The target is a P-II family nitrogen regulator from Actinomycetota.

Target sequence: MKRIEAIIRPERLGQVAALLESAGINGFTITDVRGHGSSPQATGEYRGHQYQMLVAHKLLVSVFVEDDELDTAIAAIAGGATTGKAGDGFVAVSEVTATYRISTGAVEPTTP

Starting minibinder sequence: SKTLREKVLDVYGMAIAEAKTEARVDEIDGYFRYWMAETGESAKVPDVAAVFQKMIDRKQEIREENN

All structures and binding outcomes here are computed predictions, not laboratory measurements.

## Mutant 1: positions 24 and 27

Swapping arginine 24 to isoleucine and glutamate 27 to arginine, in the binder's second helix, makes predicted binding, in a word, worse. Arg24 hydrogen-bonds to target Ser22 and the backbone of target Ala18, which Glu27 only grazes. An isoleucine side chain cannot make such bonds, but the mutant has no reliable modelled placement, and either swap could be responsible. The starting sequence remains the working design.

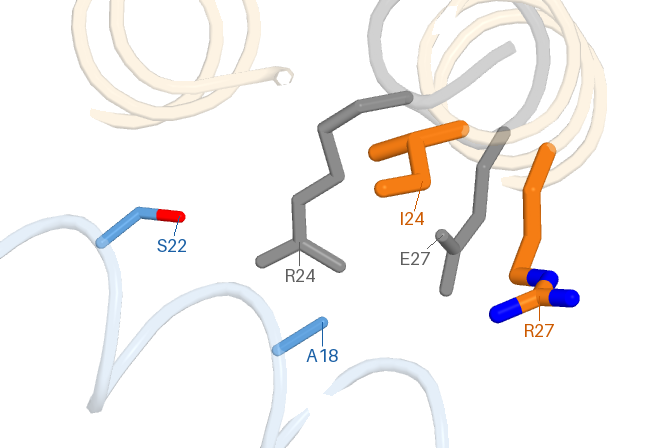
Arginine 24 to isoleucine and glutamate 27 to arginine, with old side chains gray, new ones orange, and target Ala18 and Ser22 blue. Dashes in these pictures mark polar contacts in a single prediction; the text counts only contacts that most of the models share.

## Mutant 2: position 24

For arginine 24 to valine alone, predicted affinity falls relative to the working design. The new contacts are uncertain, but a short, nonpolar side chain presumably leaves arginine's two polar partners unserved.

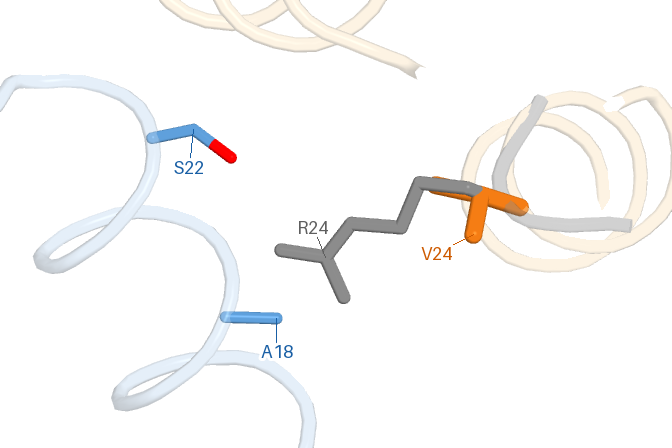
Arginine 24 to valine, beside target Ala18 and Ser22.

## Mutant 3: positions 11 and 24

Should valine 11 to isoleucine and arginine 24 to tryptophan be adopted, the target is expected to be held more weakly. Val11, in the binder's first helix, nestles among target Leu19, Thr72, Ala75 and Ala76. Isoleucine might crowd them, though no dependable structure shows this, and losing Arg24 could be explanation enough.

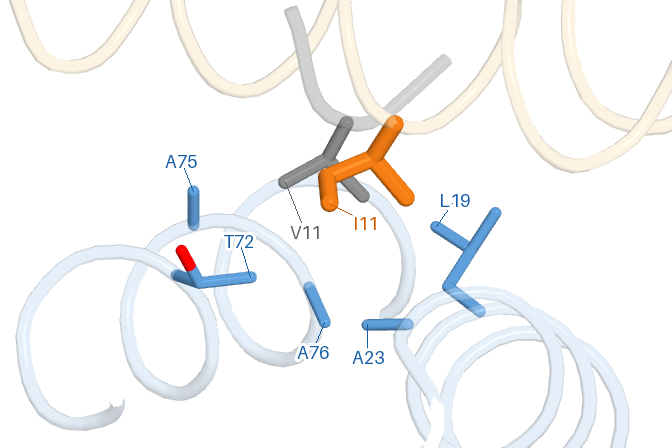
Valine 11 to isoleucine, among target Leu19, Thr72, Ala75 and Ala76.

## Mutant 4: positions 31 and 34

With tyrosine 31 to threonine and tyrosine 34 to valine in place, the binder is predicted to underperform the working design. From the second helix, Tyr31 lies against target Gln15 and Ala18, while Tyr34 brushes target Arg12. The mutant's placement is unclear; both replacements offer less surface and, being beta-branched, may suit a helix poorly.

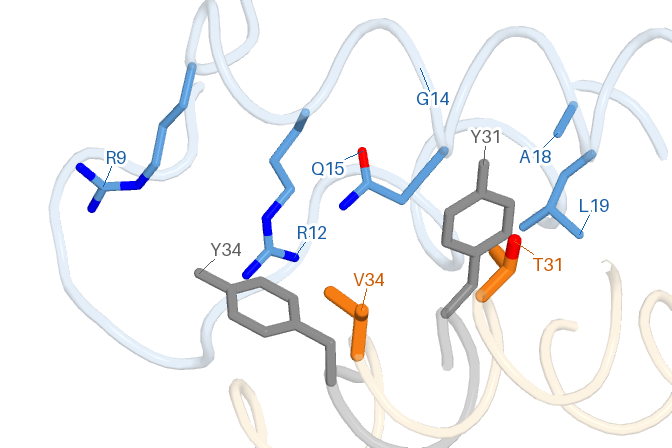
Tyrosine 31 to threonine and tyrosine 34 to valine, near target Arg12, Gln15 and Ala18.

## Mutant 5: position 31

This mutant takes tyrosine 31 to leucine; predicted binding is diminished, and no clear arrangement emerges. Leucine favors helices, so the likelier shortcoming is the missing ring against target Gln15 and Ala18.

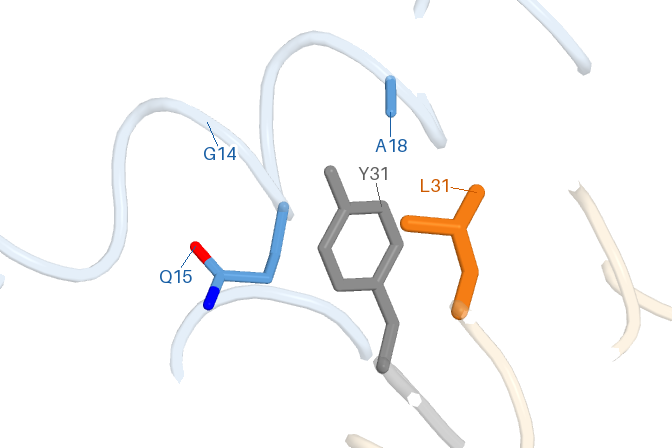
Tyrosine 31 to leucine, facing target Gly14, Gln15 and Ala18.

## Mutant 6: positions 7 and 31

Swapping lysine 7 to asparagine and tyrosine 31 to tryptophan makes predicted binding, in short, far better. Lys7 forms a salt bridge with target Asp71, whereas Asn7 merely skims that residue and target Ala75. Trp31 keeps tyrosine's partners, target Gln15 and Ala18.

Elsewhere, binder Leu4 gains contact with target Ile74 and binder Glu18 with target Ser22, while binder Arg24 loses its bond to the target backbone. The broader ring plausibly covers the target helix better, although the swaps are not tested separately. Both enter the working design.

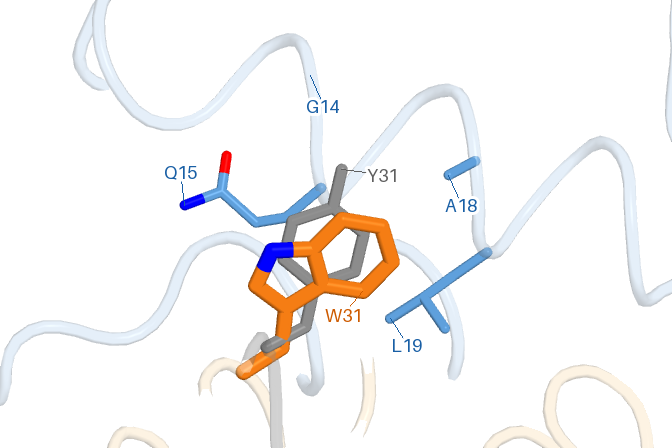
Tyrosine 31 to tryptophan, facing target Gln15, Ala18 and Leu19.

## Mutant 7: position 4

For leucine 4 to alanine, predicted affinity falls steeply. Leu4, early in the binder's first helix, rests on target Ile74, Ala75 and Ala78. The mutant cannot be placed with confidence, suggesting that this working design relies on nonpolar contact that a lone methyl group cannot supply.

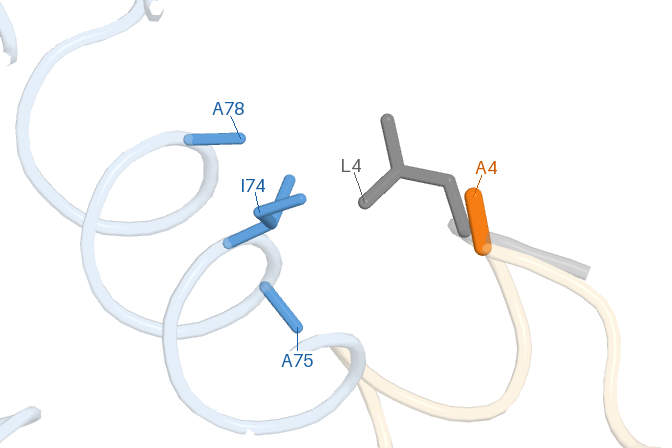
Leucine 4 to alanine, opposite target Ile74, Ala75 and Ala78.

## Mutant 8: positions 4 and 38

Should leucine 4 to alanine be combined with glutamate 38 to phenylalanine, the modelled hold on the target is far weaker. Binder Glu38 leans on target Thr82, in a loop; where phenylalanine would lie is unresolved. Because the alanine swap is already very costly alone, this says little about position 38.

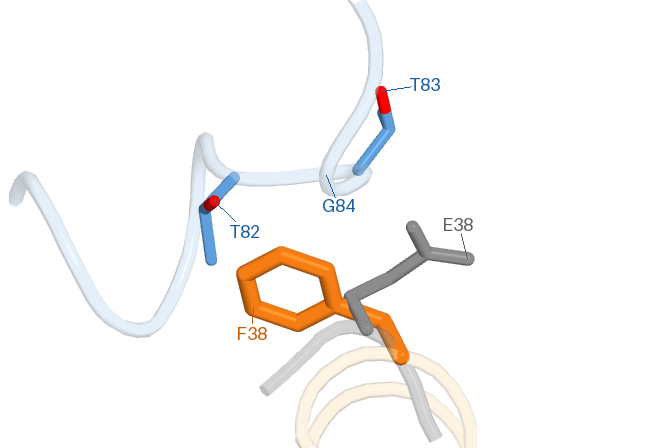
Glutamate 38 to phenylalanine, near target Thr82, Thr83 and Gly84.

## Mutant 9: positions 14 and 18

With methionine 14 to threonine and glutamate 18 to lysine in its first helix, the binder is predicted to outbind the working design. Met14 lies against target Ala23, whereas Thr14 only grazes target Ser22. Glu18 touches and hydrogen-bonds to that serine; Lys18 keeps the contact and bonds to its backbone. Lysine's long, flexible donor may suit a carbonyl near the end of a target helix, but the gain belongs to the pair, and both are kept.

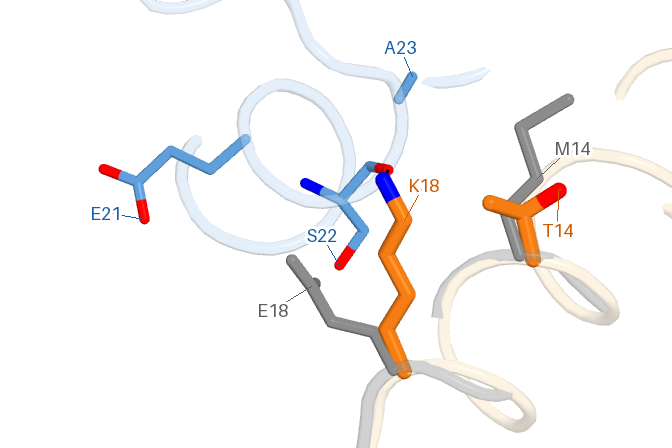
Methionine 14 to threonine and glutamate 18 to lysine, beside target Glu21, Ser22 and Ala23.

## Mutant 10: position 4

This mutant takes leucine 4 to phenylalanine; predicted binding is greatly diminished. Phe4 still meets target Ile74 and Ala78 but gives up Ala75, and binder Val8 loses target Gly79. The rigid ring may disturb how the first helix sits.

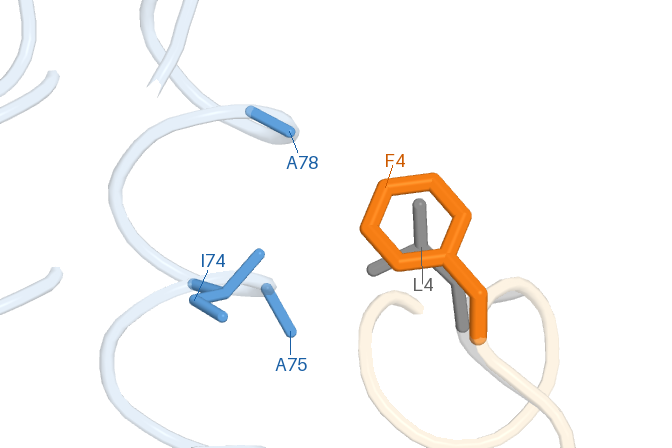
Leucine 4 to phenylalanine, opposite target Ile74, Ala75 and Ala78.

## Mutant 11: positions 31 and 34

The predicted verdict on tryptophan 31 to leucine with tyrosine 34 to tryptophan is, briefly, far worse. In the working design, Trp31 covers target Gln15 and Ala18, and Tyr34 meets target Arg12 and Thr82. The mutant yields no trustworthy complex, and a tryptophan one turn along apparently cannot replace the one removed.

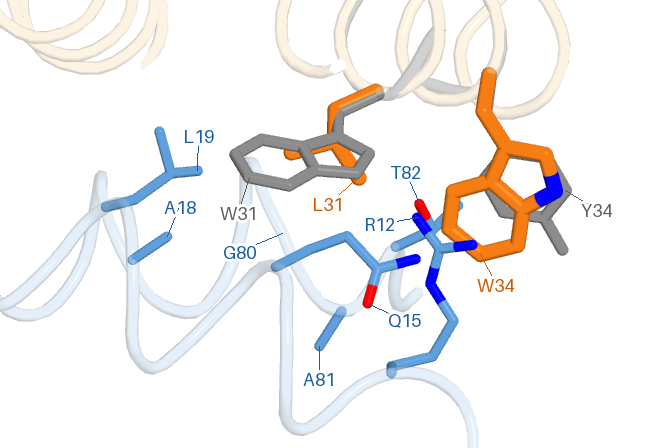
Tryptophan 31 to leucine and tyrosine 34 to tryptophan, overlaid on the earlier design's pose near target Arg12, Gln15, Ala18 and Thr82.

## Mutant 12: position 4

For leucine 4 to arginine, computed affinity drops sharply. Arg4 makes only glancing contact with target Ile74, Ala75 and Ala78, where leucine sits closely. This nonpolar patch probably offers a bulky, charged group little in return for shedding water.

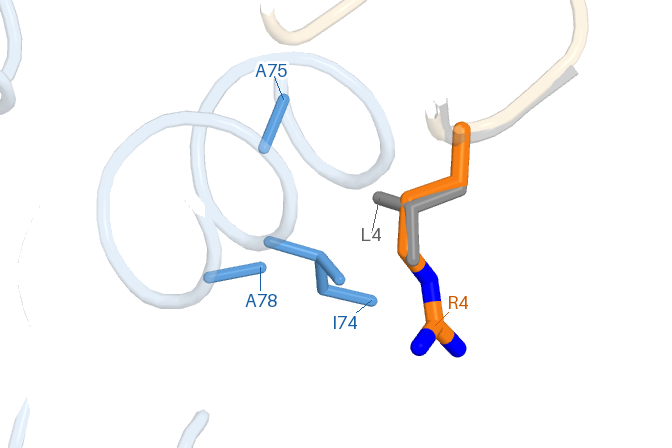
Leucine 4 to arginine, beside target Ile74, Ala75 and Ala78.

## Mutant 13: positions 4 and 7

Should leucine 4 to glutamine and asparagine 7 to glutamine be adopted, the target is expected to be held much more weakly. The new contacts cannot be read reliably. Binder Asn7 has little contact to lose, so suspicion falls on removing leucine from the target's Ile74 patch, though the pairing cannot prove it.

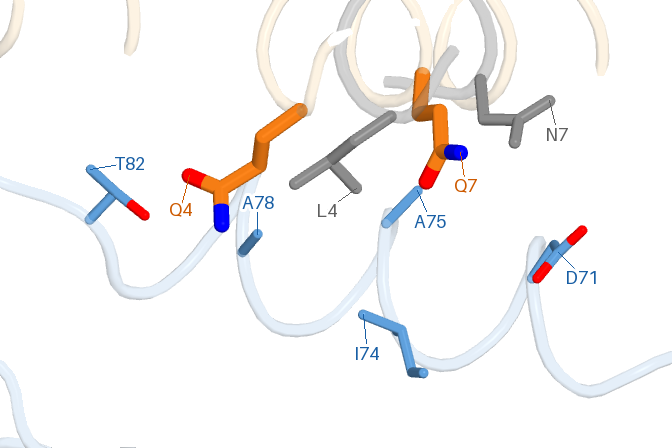
Leucine 4 to glutamine and asparagine 7 to glutamine, near target Asp71, Ile74, Ala75 and Ala78.

## Mutant 14: positions 8 and 31

With valine 8 to methionine and tryptophan 31 to glutamine, the binder falls far behind the working design in predicted binding and finds no definite seat. Binder Val8 fits against target Ala75 and Gly79, small residues that let helices approach closely. Methionine may be too long there, but the lost ring at position 31 could equally explain the result.

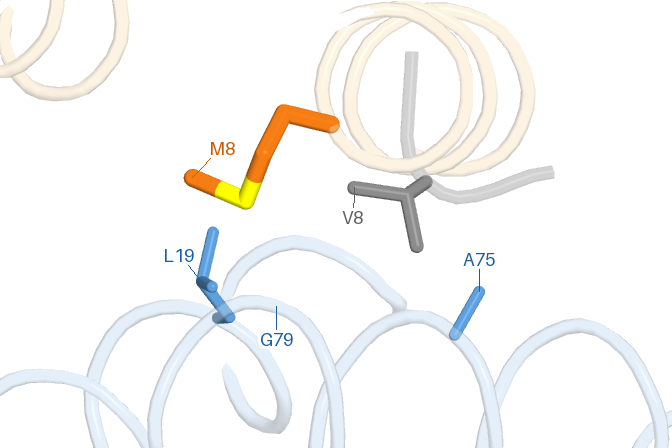
Valine 8 to methionine, among target Leu19, Ala75 and Gly79.

## Mutant 15: position 15

This mutant takes the binder's alanine 15 to arginine; predicted binding is severely diminished. The alanine only brushes target Leu19 and Ser22, yet light contact need not mean spare room. Crowding is a reasonable inference, although arginine's location is uncertain.

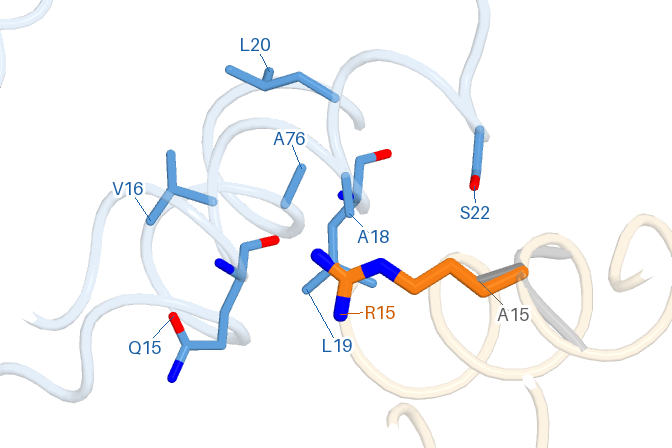
Alanine 15 to arginine, overlaid on the earlier design's pose near target Ala18, Leu19 and Ser22.

## Mutant 16: position 31

Tryptophan 31 to leucine alone is, put simply, far worse for predicted binding. The ring's contact with target Gln15 and Ala18 gives way to no well-defined interface. Leucine now trails both tyrosine and tryptophan, suggesting that this site rewards a broad aromatic face over hydrophobicity alone.

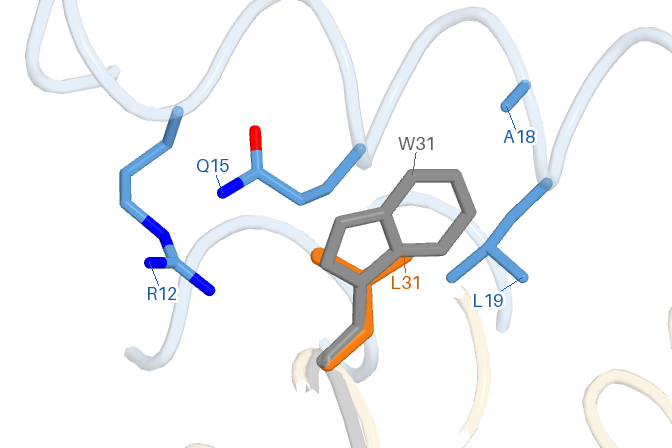
Tryptophan 31 to leucine, overlaid on the earlier design's pose near target Gln15, Ala18 and Leu19.

## Mutant 17: position 34

For tyrosine 34 to glutamine, predicted affinity rises. Gln34 retains tyrosine's contact with target Arg12 but releases target Thr82, and binder Glu38 gains a salt bridge to that arginine. A slimmer, flexible polar side chain may accommodate the charged neighbor better than a ring does. Gln34 joins the working design.

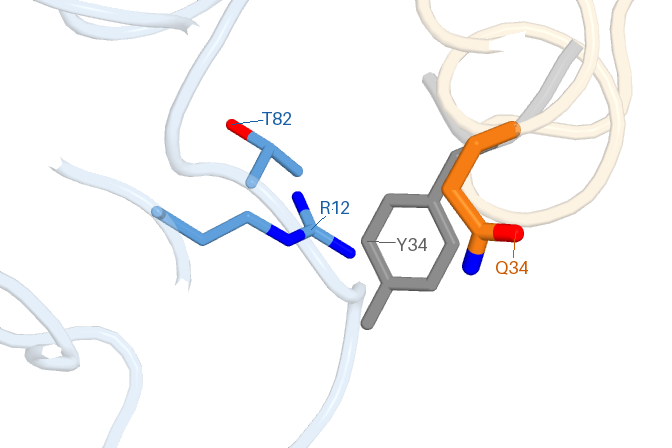
Tyrosine 34 to glutamine, near target Arg12 and Thr82.

## Mutant 18: position 38

Should glutamate 38 to alanine be adopted, the target is expected to be held more tightly. Glu38 pairs with target Arg12 and touches target Thr83; Ala38 forfeits the salt bridge and settles against both Thr82 and Thr83 of the target loop. Exposed salt bridges often contribute little, and a small, helix-favoring residue may fit this loop more comfortably. The swap is carried forward.

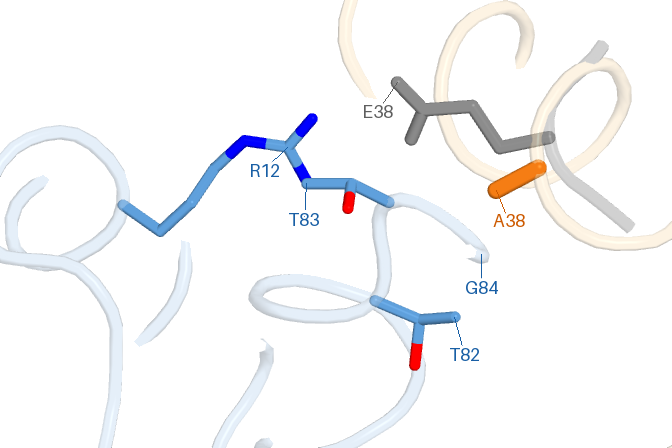
Glutamate 38 to alanine, near target Arg12, Thr82 and Thr83.

## Mutant 19: position 4

With leucine 4 to serine in place, the binder is predicted to roughly match the working design. Ser4 makes no lasting target contact, whereas Leu4 rests on target Ile74, Ala75 and Ala78. The contacts do not explain this tolerance after the earlier heavy losses. Perhaps the intervening swaps at positions 34 and 38 reduce reliance on this patch, but that is untested. The working design keeps leucine.

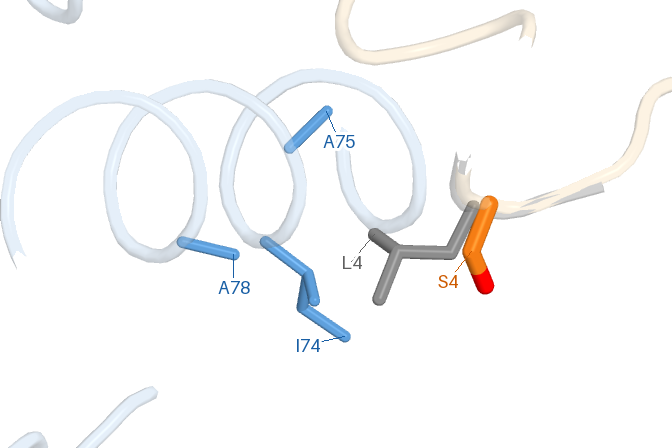
Leucine 4 to serine, opposite target Ile74, Ala75 and Ala78.

## What the target asks of a binder

The best design is mutant 18, predicted to bind far better than the start, with a confidently modelled interface. It carries Asn7, Thr14, Lys18, Trp31, Gln34 and Ala38.

Final sequence: SKTLRENVLDVYGTAIAKAKTEARVDEIDGWFRQWMAATGESAKVPDVAAVFQKMIDRKQEIREENN

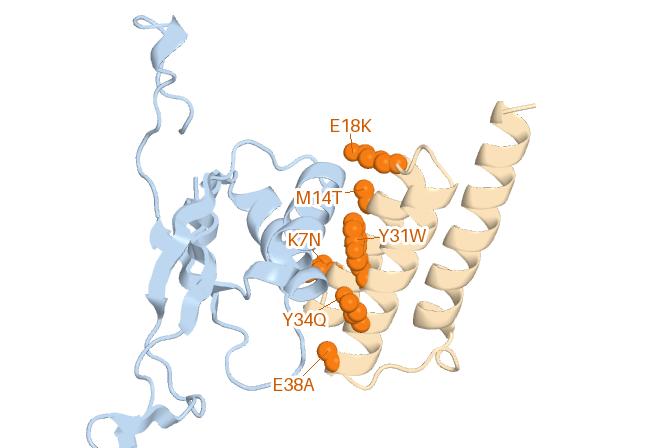
The final complex, with the target pale blue, the binder pale orange, and side chains that differ from the start as orange spheres.

The predictions favor compact nonpolar side chains along the binder's first helix, where Leu4, Val8 and Val11 together cover target Leu19 and the helical face from Ile74 to Gly79. Binder Tyr12 and Lys18 add hydrogen bonds to the target backbone at Gly79 and Ser22, respectively.

On the second helix, they favor a large aromatic at position 31, over target Gln15, Ala18 and Leu19. Glutamine is preferred to tyrosine at 34, where it hydrogen-bonds to target Gln15 in the final model, and alanine to glutamate at 38, against the target loop. Binder Trp35, never varied, rests on target Gly79.

The predictions disfavor removing the ring at binder position 31, placing arginine at 15 and, at least in the starting design, making 24 nonpolar. Leucine is the safest choice at 4: alanine, phenylalanine and arginine are very costly in earlier designs, although serine is tolerated in the final one. Salt bridges to target Asp71 and Arg12 appear dispensable, since each disappears in a mutant with better predicted binding.